Variants of a nanobody designed against a GrpB family protein

The target is a GrpB family protein from Gammaproteobacteria.

Target sequence: MNTNIAVVSYNSDWPHQFNKEKQAILAHLSKANVAALHHIGSTSVPQLCAKPIVDMLLEVNDLDKLDIESEKLRDLGYEIMGEFGIAGRRYFRKGIASRTHHLHAFLAGSDGVKRHLAFRDYLINLRFG

Starting nanobody sequence: EVQLVESGGGLVQPGGSLTLSCAASGSTSNILVMAWYRQAPGKKRELVAGIISGDAVLYMDSVKGRFTISRDNAKNSVYLQMNSLRAEDTAVYYCTALTGEQVTRGLPPYWGQGTLVTVSS

Structure prediction before any mutation:
Amino acid sequence: MNTNIAVVSYNSDWPHQFNKEKQAILAHLSKANVAALHHIGSTSVPQLCAKPIVDMLLEVNDLDKLDIESEKLRDLGYEIMGEFGIAGRRYFRKGIASRTHHLHAFLAGSDGVKRHLAFRDYLINLRFG
Amino acid sequence: EVQLVESGGGLVQPGGSLTLSCAASGSTSNILVMAWYRQAPGKKRELVAGIISGDAVLYMDSVKGRFTISRDNAKNSVYLQMNSLRAEDTAVYYCTALTGEQVTRGLPPYWGQGTLVTVSS
């Protein structure tokens, strides 16, 4: 329960925080299994007030291979949450006392990937529509 | 399908307050964004405020500090508390709801019928 995390003004450093974590994750996973890693969610949308939690979307070629490598993500400080209510997802979160990152992993090109990316794109366009 | 029923519009004096409500019914389990737009006579429709799953909110600059959007998930309702109203806030206010299916398919959000807010002496 993260009752202490408040919505804050957009922080222009969030894209940098994403890129830093992306590089750390990519250094710990098999490159052959990683199709893409995206910044998603509210911190990926300029000018949006949000909880300061960087949401990330990992596309993998094989979820079972990711499950085998999950301990490497634990070495980065991630909790391994499994599907956590969404079939076909692997969910990881970092920052027990002060949540900093959520990682959502799906098979590349799956409906979960399409939905997250389309939602991010919608939010980016919300102020101009 | 989602149906949106707006209420709370009316006539109010400058400096006054008004609460708009929007109740969603139908297939509401996958609503990702609820938002208020407004359209004043002769102007383009503009986003006023949005609330997104995970508690993120967005406000247009001219309403920050005066308007508050909130959501009651148990009632599938969104509210817009409007304080310190000005004549420039006069508009028809529309509630919208965007579902996960619409996002995936690239479809537009559902829209309510609109409720008129008039700020006048």
């Amino acid at each position: 329960m993260n009752t202490n995390i408040a919505v804050v003004s957009y922080n222009s450093d969030w894209p940098h925080q994403f890129n830093k974590e992306k590089q750390a994750i990519l250094a710990h996973l098999s490159k052959a299994n990683v199709a893409a890693l995206h910044h998603i969610g509210s911190t990926s949308v300029p000018q949006l007030c949000a909880k300061p939690i960087v949401d990330m979307l990992l596309e993998v070629n094989d979820l079972d291979k990711l499950d085998i490598e999950s301990e490497k993500l634990r070495d980065l400080g991630y909790e391994i949450m499994g599907e956590f209510g969404i079939a076909g997802r692997r969910y990881f979160r970092k920052g027990i006392a002060s949540r900093t990152h959520h990682l959502h992993a799906f098979l590349a090109g799956s409906d979960g990937v399409k939905r997250h990316l389309a939602f991010r794109d919608y939010l980016i366009n919300l102020r101009f529509g | 399908e989602v149906q949106l029923v707006e209420s709370g519009g009316g006539l109010v004096q400058p400096g006054g307050s008004l609460t708009l409500s929007c109740a969603a019914s139908g297939s509401t389990s996958n609503i990702l964004v609820m938002a208020w737009y407004r359209q004043a006579p002769g102007k383009k429709r503009e986003l006023v405020a949005g609330i997104i799953s995970g508690d993120a909110v967005l406000y247009m600059d001219s309403v920050k500090g005066r308007f508050t959007i909130s959501r009651d998930n148990a009632k599938n309702s969104v509210y817009l508390q409007m304080n310190s109203l000005r004549a420039e806030d006069t508009a028809v206010y529309y509630c919208t709801a965007l579902t996960g299916e619409q996002v995936t398919r690239g479809l537009p959000p559902y829209w309510g019928q609109g409720t008129l807010v008039t700020v006048s002496s």

All complexes described here are computer models, and the binding outcomes are predicted from them rather than measured.

The first variant carries V103W in the nanobody's CDR3 and comes out behind the starting design in the prediction. In the starting design, V103 rests against A118 and F119 on a helical stretch of the target. With tryptophan, the model cannot place the nanobody reliably, so the new contacts are unknown. The indole ring may be too large for a space that accommodates valine. The starting design remains the parent, meaning the best design so far and the one that receives the next mutation.

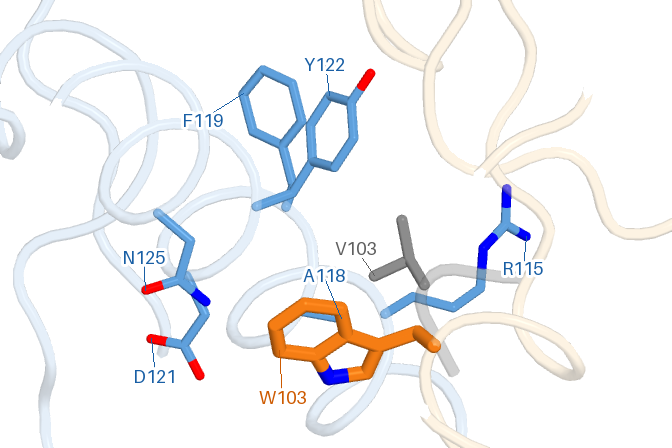
V103W beside target residues including A118, F119 and Y122, with the old side chain in gray, the new one in orange and the target's residues in blue. The close-ups each come from a single predicted structure, whose polar contacts are dashed; the text counts only contacts that most of the models share.

V57A, in CDR2, is predicted to weaken binding. The parent's V57 forms a hydrogen bond between its own backbone and that of target loop residue C49, and also packs against that residue. The variant has no dependable pose. Alanine can make the same backbone bond in principle, but it lacks valine's branched β-carbon, which favors an extended chain and may hold this segment in shape for pairing. Valine is retained.

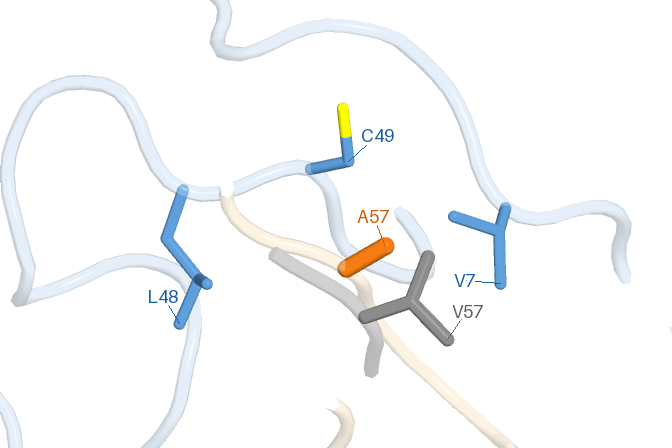
V57A with target residues V7, L48 and C49.

With A56L, at the neighboring CDR2 position, predicted binding is weaker than the parent's. A56 sits against L48 and A50 of the same target loop, whereas the position of the leucine is uncertain. A methyl group probably fits where the two chains approach closely, and a longer side chain may hold them apart. The mutation is dropped.

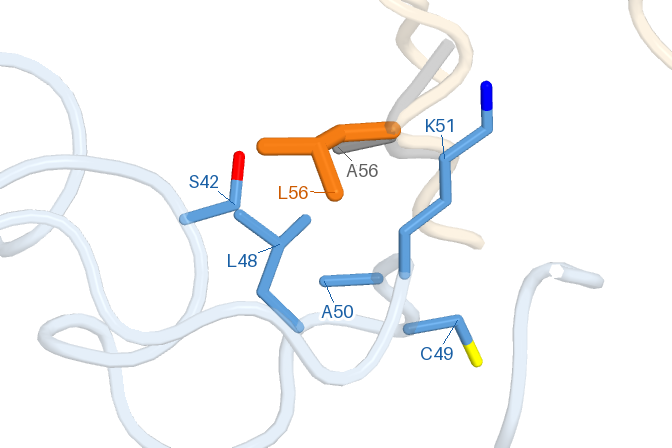
A56L, with the variant overlaid on the parent's pose, near target residues S42, L48, C49, A50 and K51.

The CDR1 mutations L32I and V33T are made together, and the variant comes out behind in the prediction. Both original residues touch target F119, and the double mutant yields no trustworthy arrangement of the complex. Isoleucine moves a branch closer to the backbone, while threonine puts a hydroxyl where a methyl group was. Either could disturb packing around an aromatic ring, but their effects cannot be separated here. Neither is kept.

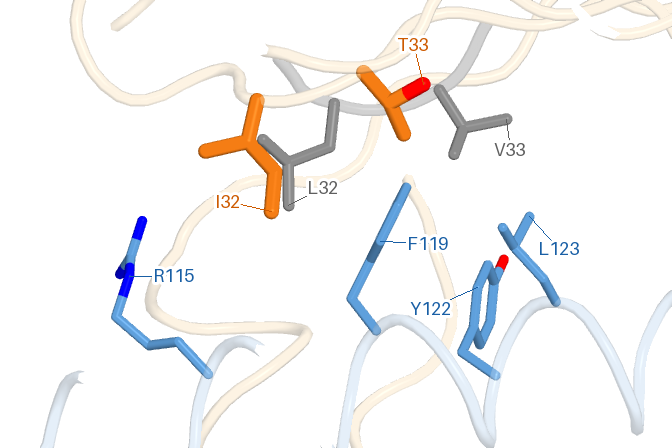
L32I and V33T with target residues R115, F119, Y122 and L123.

D55Y, in CDR2, leaves predicted binding about the same. D55 lies against target K51 and forms a salt bridge with it. Tyrosine gives up the charge pair but still touches K51 and also reaches target V7. The added packing may offset the lost salt bridge, which does not appear to be essential. The parent keeps its aspartate.

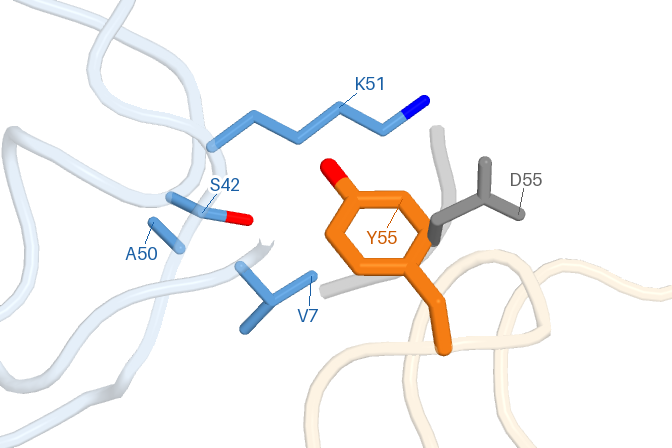
D55Y with target residues V7, S42, A50 and K51.

L98V, in CDR3, is predicted to strengthen binding. Both leucine and valine contact target Y122, and the differences appear further along the nanobody loop, where V103 now also meets Y122 and T104 meets target R115. The shorter side chain may let CDR3 settle closer to the helical surface. This variant becomes the parent.

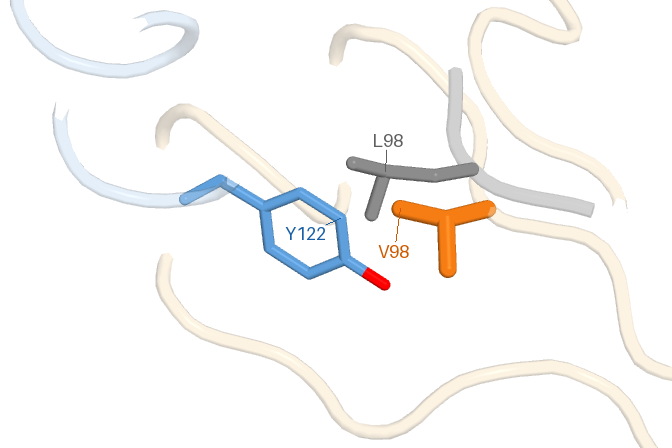
L98V beside target residue Y122.

On that background, V103I comes out ahead in the prediction. Isoleucine touches the same target residues as valine, namely A118, F119 and Y122, so no new partner accounts for the gain. Its extra carbon probably fills this hydrophobic patch more completely. Taken with the tryptophan variant, the result suggests room for a modest increase in size but not for a large ring system. I103 is carried forward with V98.

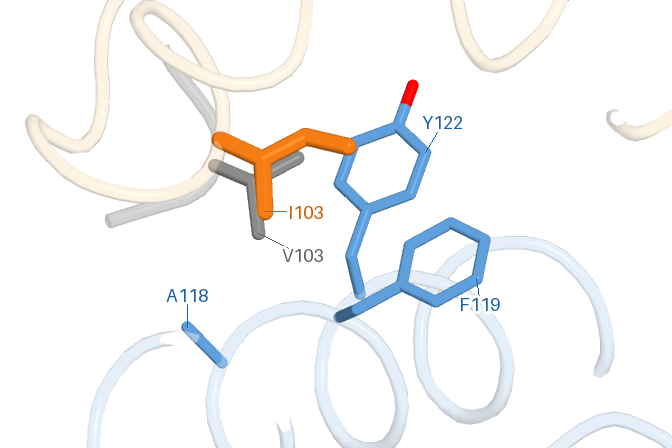
V103I with target residues A118, F119 and Y122.

The V57T variant is roughly level with the parent in the prediction. Threonine preserves the main-chain hydrogen bond to target C49 but loses valine's packing against it. Because threonine is β-branched like valine, and alanine fared worse, the shape of the side chain and its influence on the backbone may matter more here than hydrophobicity. V57 stays in place.

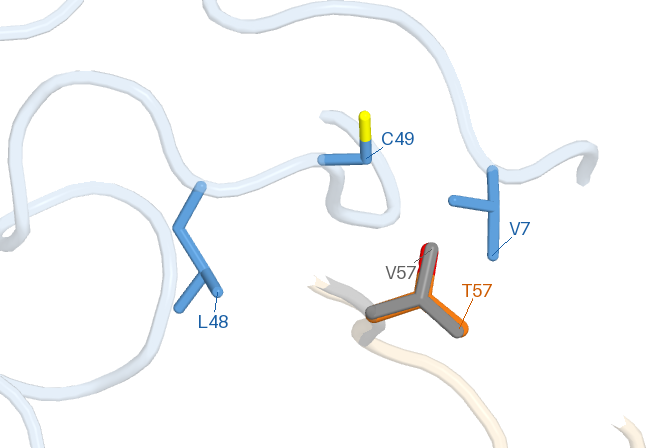
V57T with target residues V7, L48 and C49.

L58E, in CDR2, is predicted to weaken binding sharply. L58 lies between the target's loop and its helical surface, touching L48 on the former and L126 and R127 on the latter. No reliable binding geometry emerges with glutamate. Although it could in principle pair with R127, the likelier consequence is a costly burial of charge between the target's leucines. The parent is unchanged.

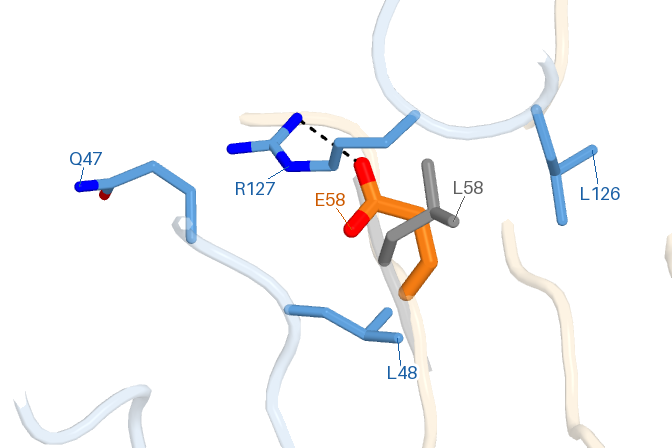
L58E with target residues Q47, L48, L126 and R127.

A56Y comes out far behind the parent in the prediction. Alanine's contacts are again target L48 and A50, and the model leaves the placement of the tyrosine variant unresolved. The result agrees with that for leucine and suggests that there is little spare room against this loop. Alanine is retained.

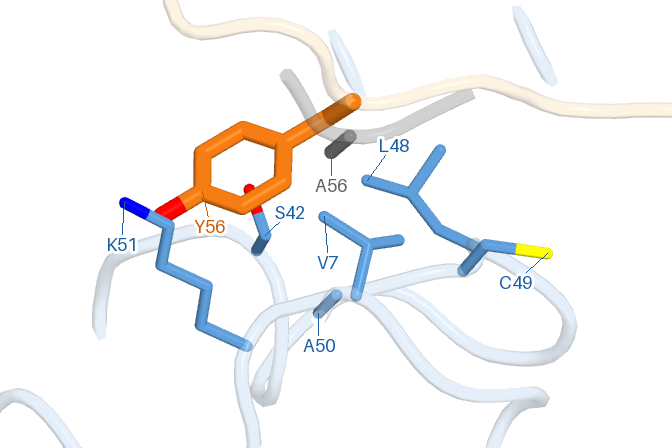
A56Y with target residues V7, S42 and L48 through K51.

With T104F, in CDR3, predicted binding is stronger. In the current parent, T104 only grazes target R115 and A118. Phenylalanine lies against target K114 and R115, whose long aliphatic segments can offer a packing surface to an aromatic ring despite their charged ends. Elsewhere, nanobody E101 gains a salt bridge with R115, and L58 loses its contact with target R127. Both the ring and the new charge pair may contribute, and the variant becomes the parent.

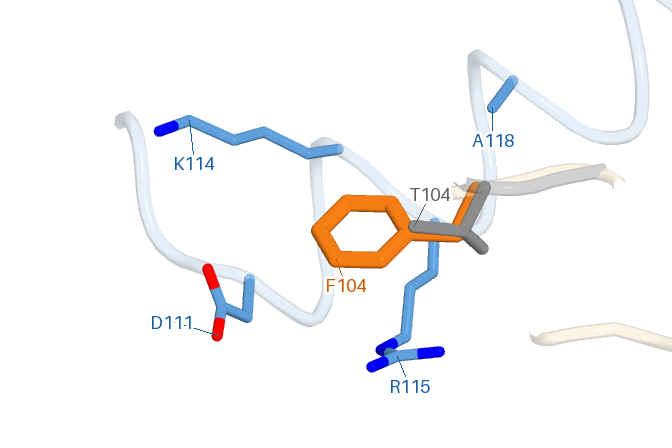
T104F with target residues D111, K114, R115 and A118.

A56Y is tested again, now alongside F104, and predicted binding is much weaker than the parent's. This time the model shows where the tyrosine goes. It touches target V7, S42, A50 and K51, but not L48 as alanine does, and nanobody L58 regains target R127. However, the backbone hydrogen bond between nanobody V57 and target C49 is lost. The ring appears to pry the paired chains apart, a cost that its wider contacts do not repay. The mutation is discarded.

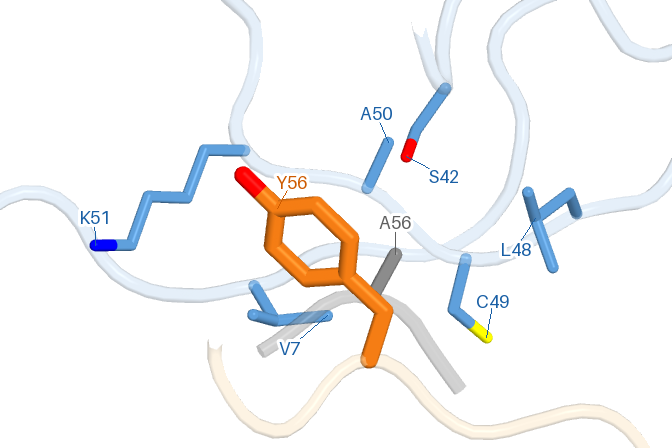
A56Y on the F104 parent, with target residues V7, S42 and L48 through K51.

G54Q and Y59E, combined in CDR2, are predicted to strengthen binding. G54 only brushes target K51, and glutamine makes similarly marginal contact with K51 and V7. Position 59 has no persistent contact as either tyrosine or glutamate, although Y59 had a backbone hydrogen bond to target R127 in the starting design. Nearby, nanobody L58 recovers R127 and loses target L48. These small shifts do not explain the gain, and neither mutation can be credited alone. Both pass into the new parent.

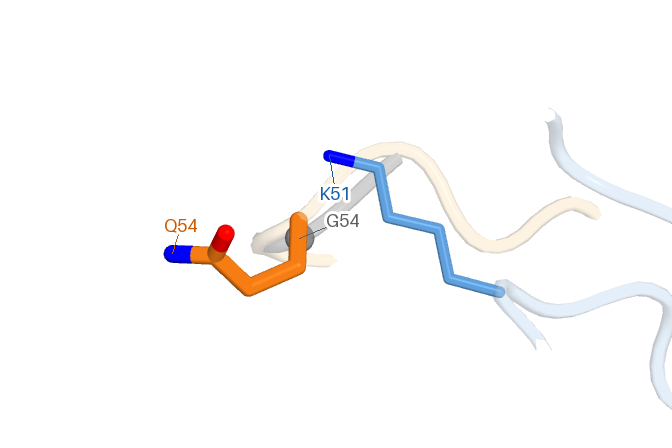
G54Q beside target residue K51.

A56G makes little difference to predicted binding. Without the methyl group, the packing against target L48 and A50 gives way to glancing contact with V7, S42, C49 and A50. At the same time, nanobody I52 gains contact with target L48, and Q54 and D55 form backbone hydrogen bonds with target K51. These gains may balance the lost packing. Position 56 thus tolerates a smaller residue, in contrast to the larger ones tried, and the parent keeps A56.

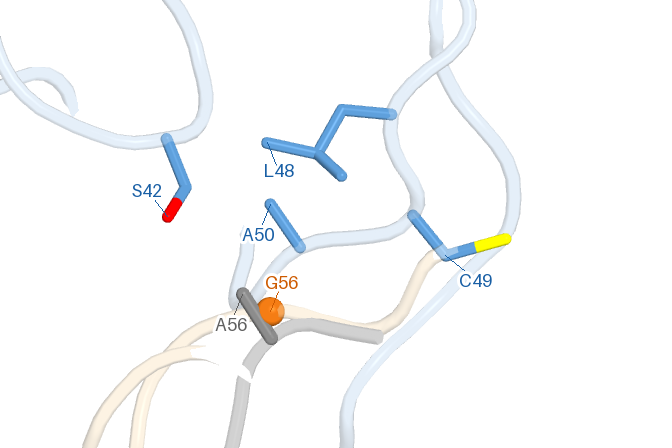
A56G with target residues S42, L48, C49 and A50.

Q54D comes out ahead of the parent in the prediction. Where glutamine only skims target V7 and K51, aspartate makes a backbone hydrogen bond to K51. Its neighbor D55 also pairs with K51, main chain to main chain, and nanobody L58 regains target L48. The shorter residue may favor a CDR2 turn that lines up better with the target loop. A negative charge near lysine could help as well, though no salt bridge is seen for D54. The mutation is kept.

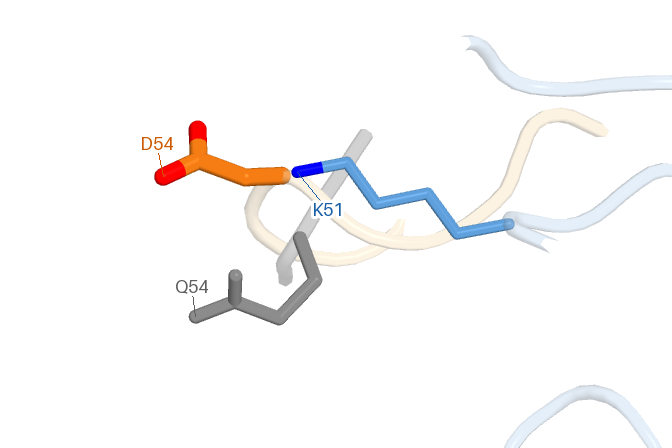
Q54D beside target residue K51.

The best design of the series is this Q54D variant, which differs from the start by G54D, Y59E, L98V, V103I and T104F. Its predicted binding is far stronger than that of the starting design, and its interface is modeled with confidence.

Final nanobody sequence: EVQLVESGGGLVQPGGSLTLSCAASGSTSNILVMAWYRQAPGKKRELVAGIISDDAVLEMDSVKGRFTISRDNAKNSVYLQMNSLRAEDTAVYYCTAVTGEQIFRGLPPYWGQGTLVTVSS

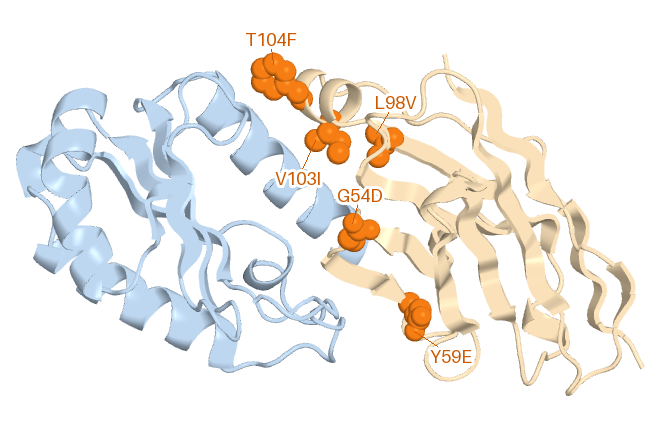
The whole final complex, with the target in pale blue, the nanobody in pale orange and the side chains that differ from the start as orange spheres.

Overall, the predictions favor a binder that covers the target's helical surface with well-fitted hydrophobic side chains. In CDR3, this means valine rather than leucine at 98 against target Y122, isoleucine at 103 against A118, F119 and Y122, and phenylalanine at 104 along K114 and R115, with nanobody E101 nearby to pair with R115. Nanobody L32, V33, I52 and framework L47 complete the cover over target F119, Y122, L123 and L126. A leucine at 58 links this surface to target L48.

Along the target loop from L48 to K51, the predictions favor close backbone pairing by CDR2. Position 56 is best kept small, as alanine or glycine, and position 57 β-branched, as valine or threonine, with its hydrogen bond to target C49 intact. Aspartate is preferred to glutamine at 54, while 55 accepts either aspartate or tyrosine in the starting background. The changes to avoid most are glutamate at 58 and a bulky residue at 56, especially tyrosine, followed by tryptophan at 103, alanine at 57 and the combination of L32I with V33T.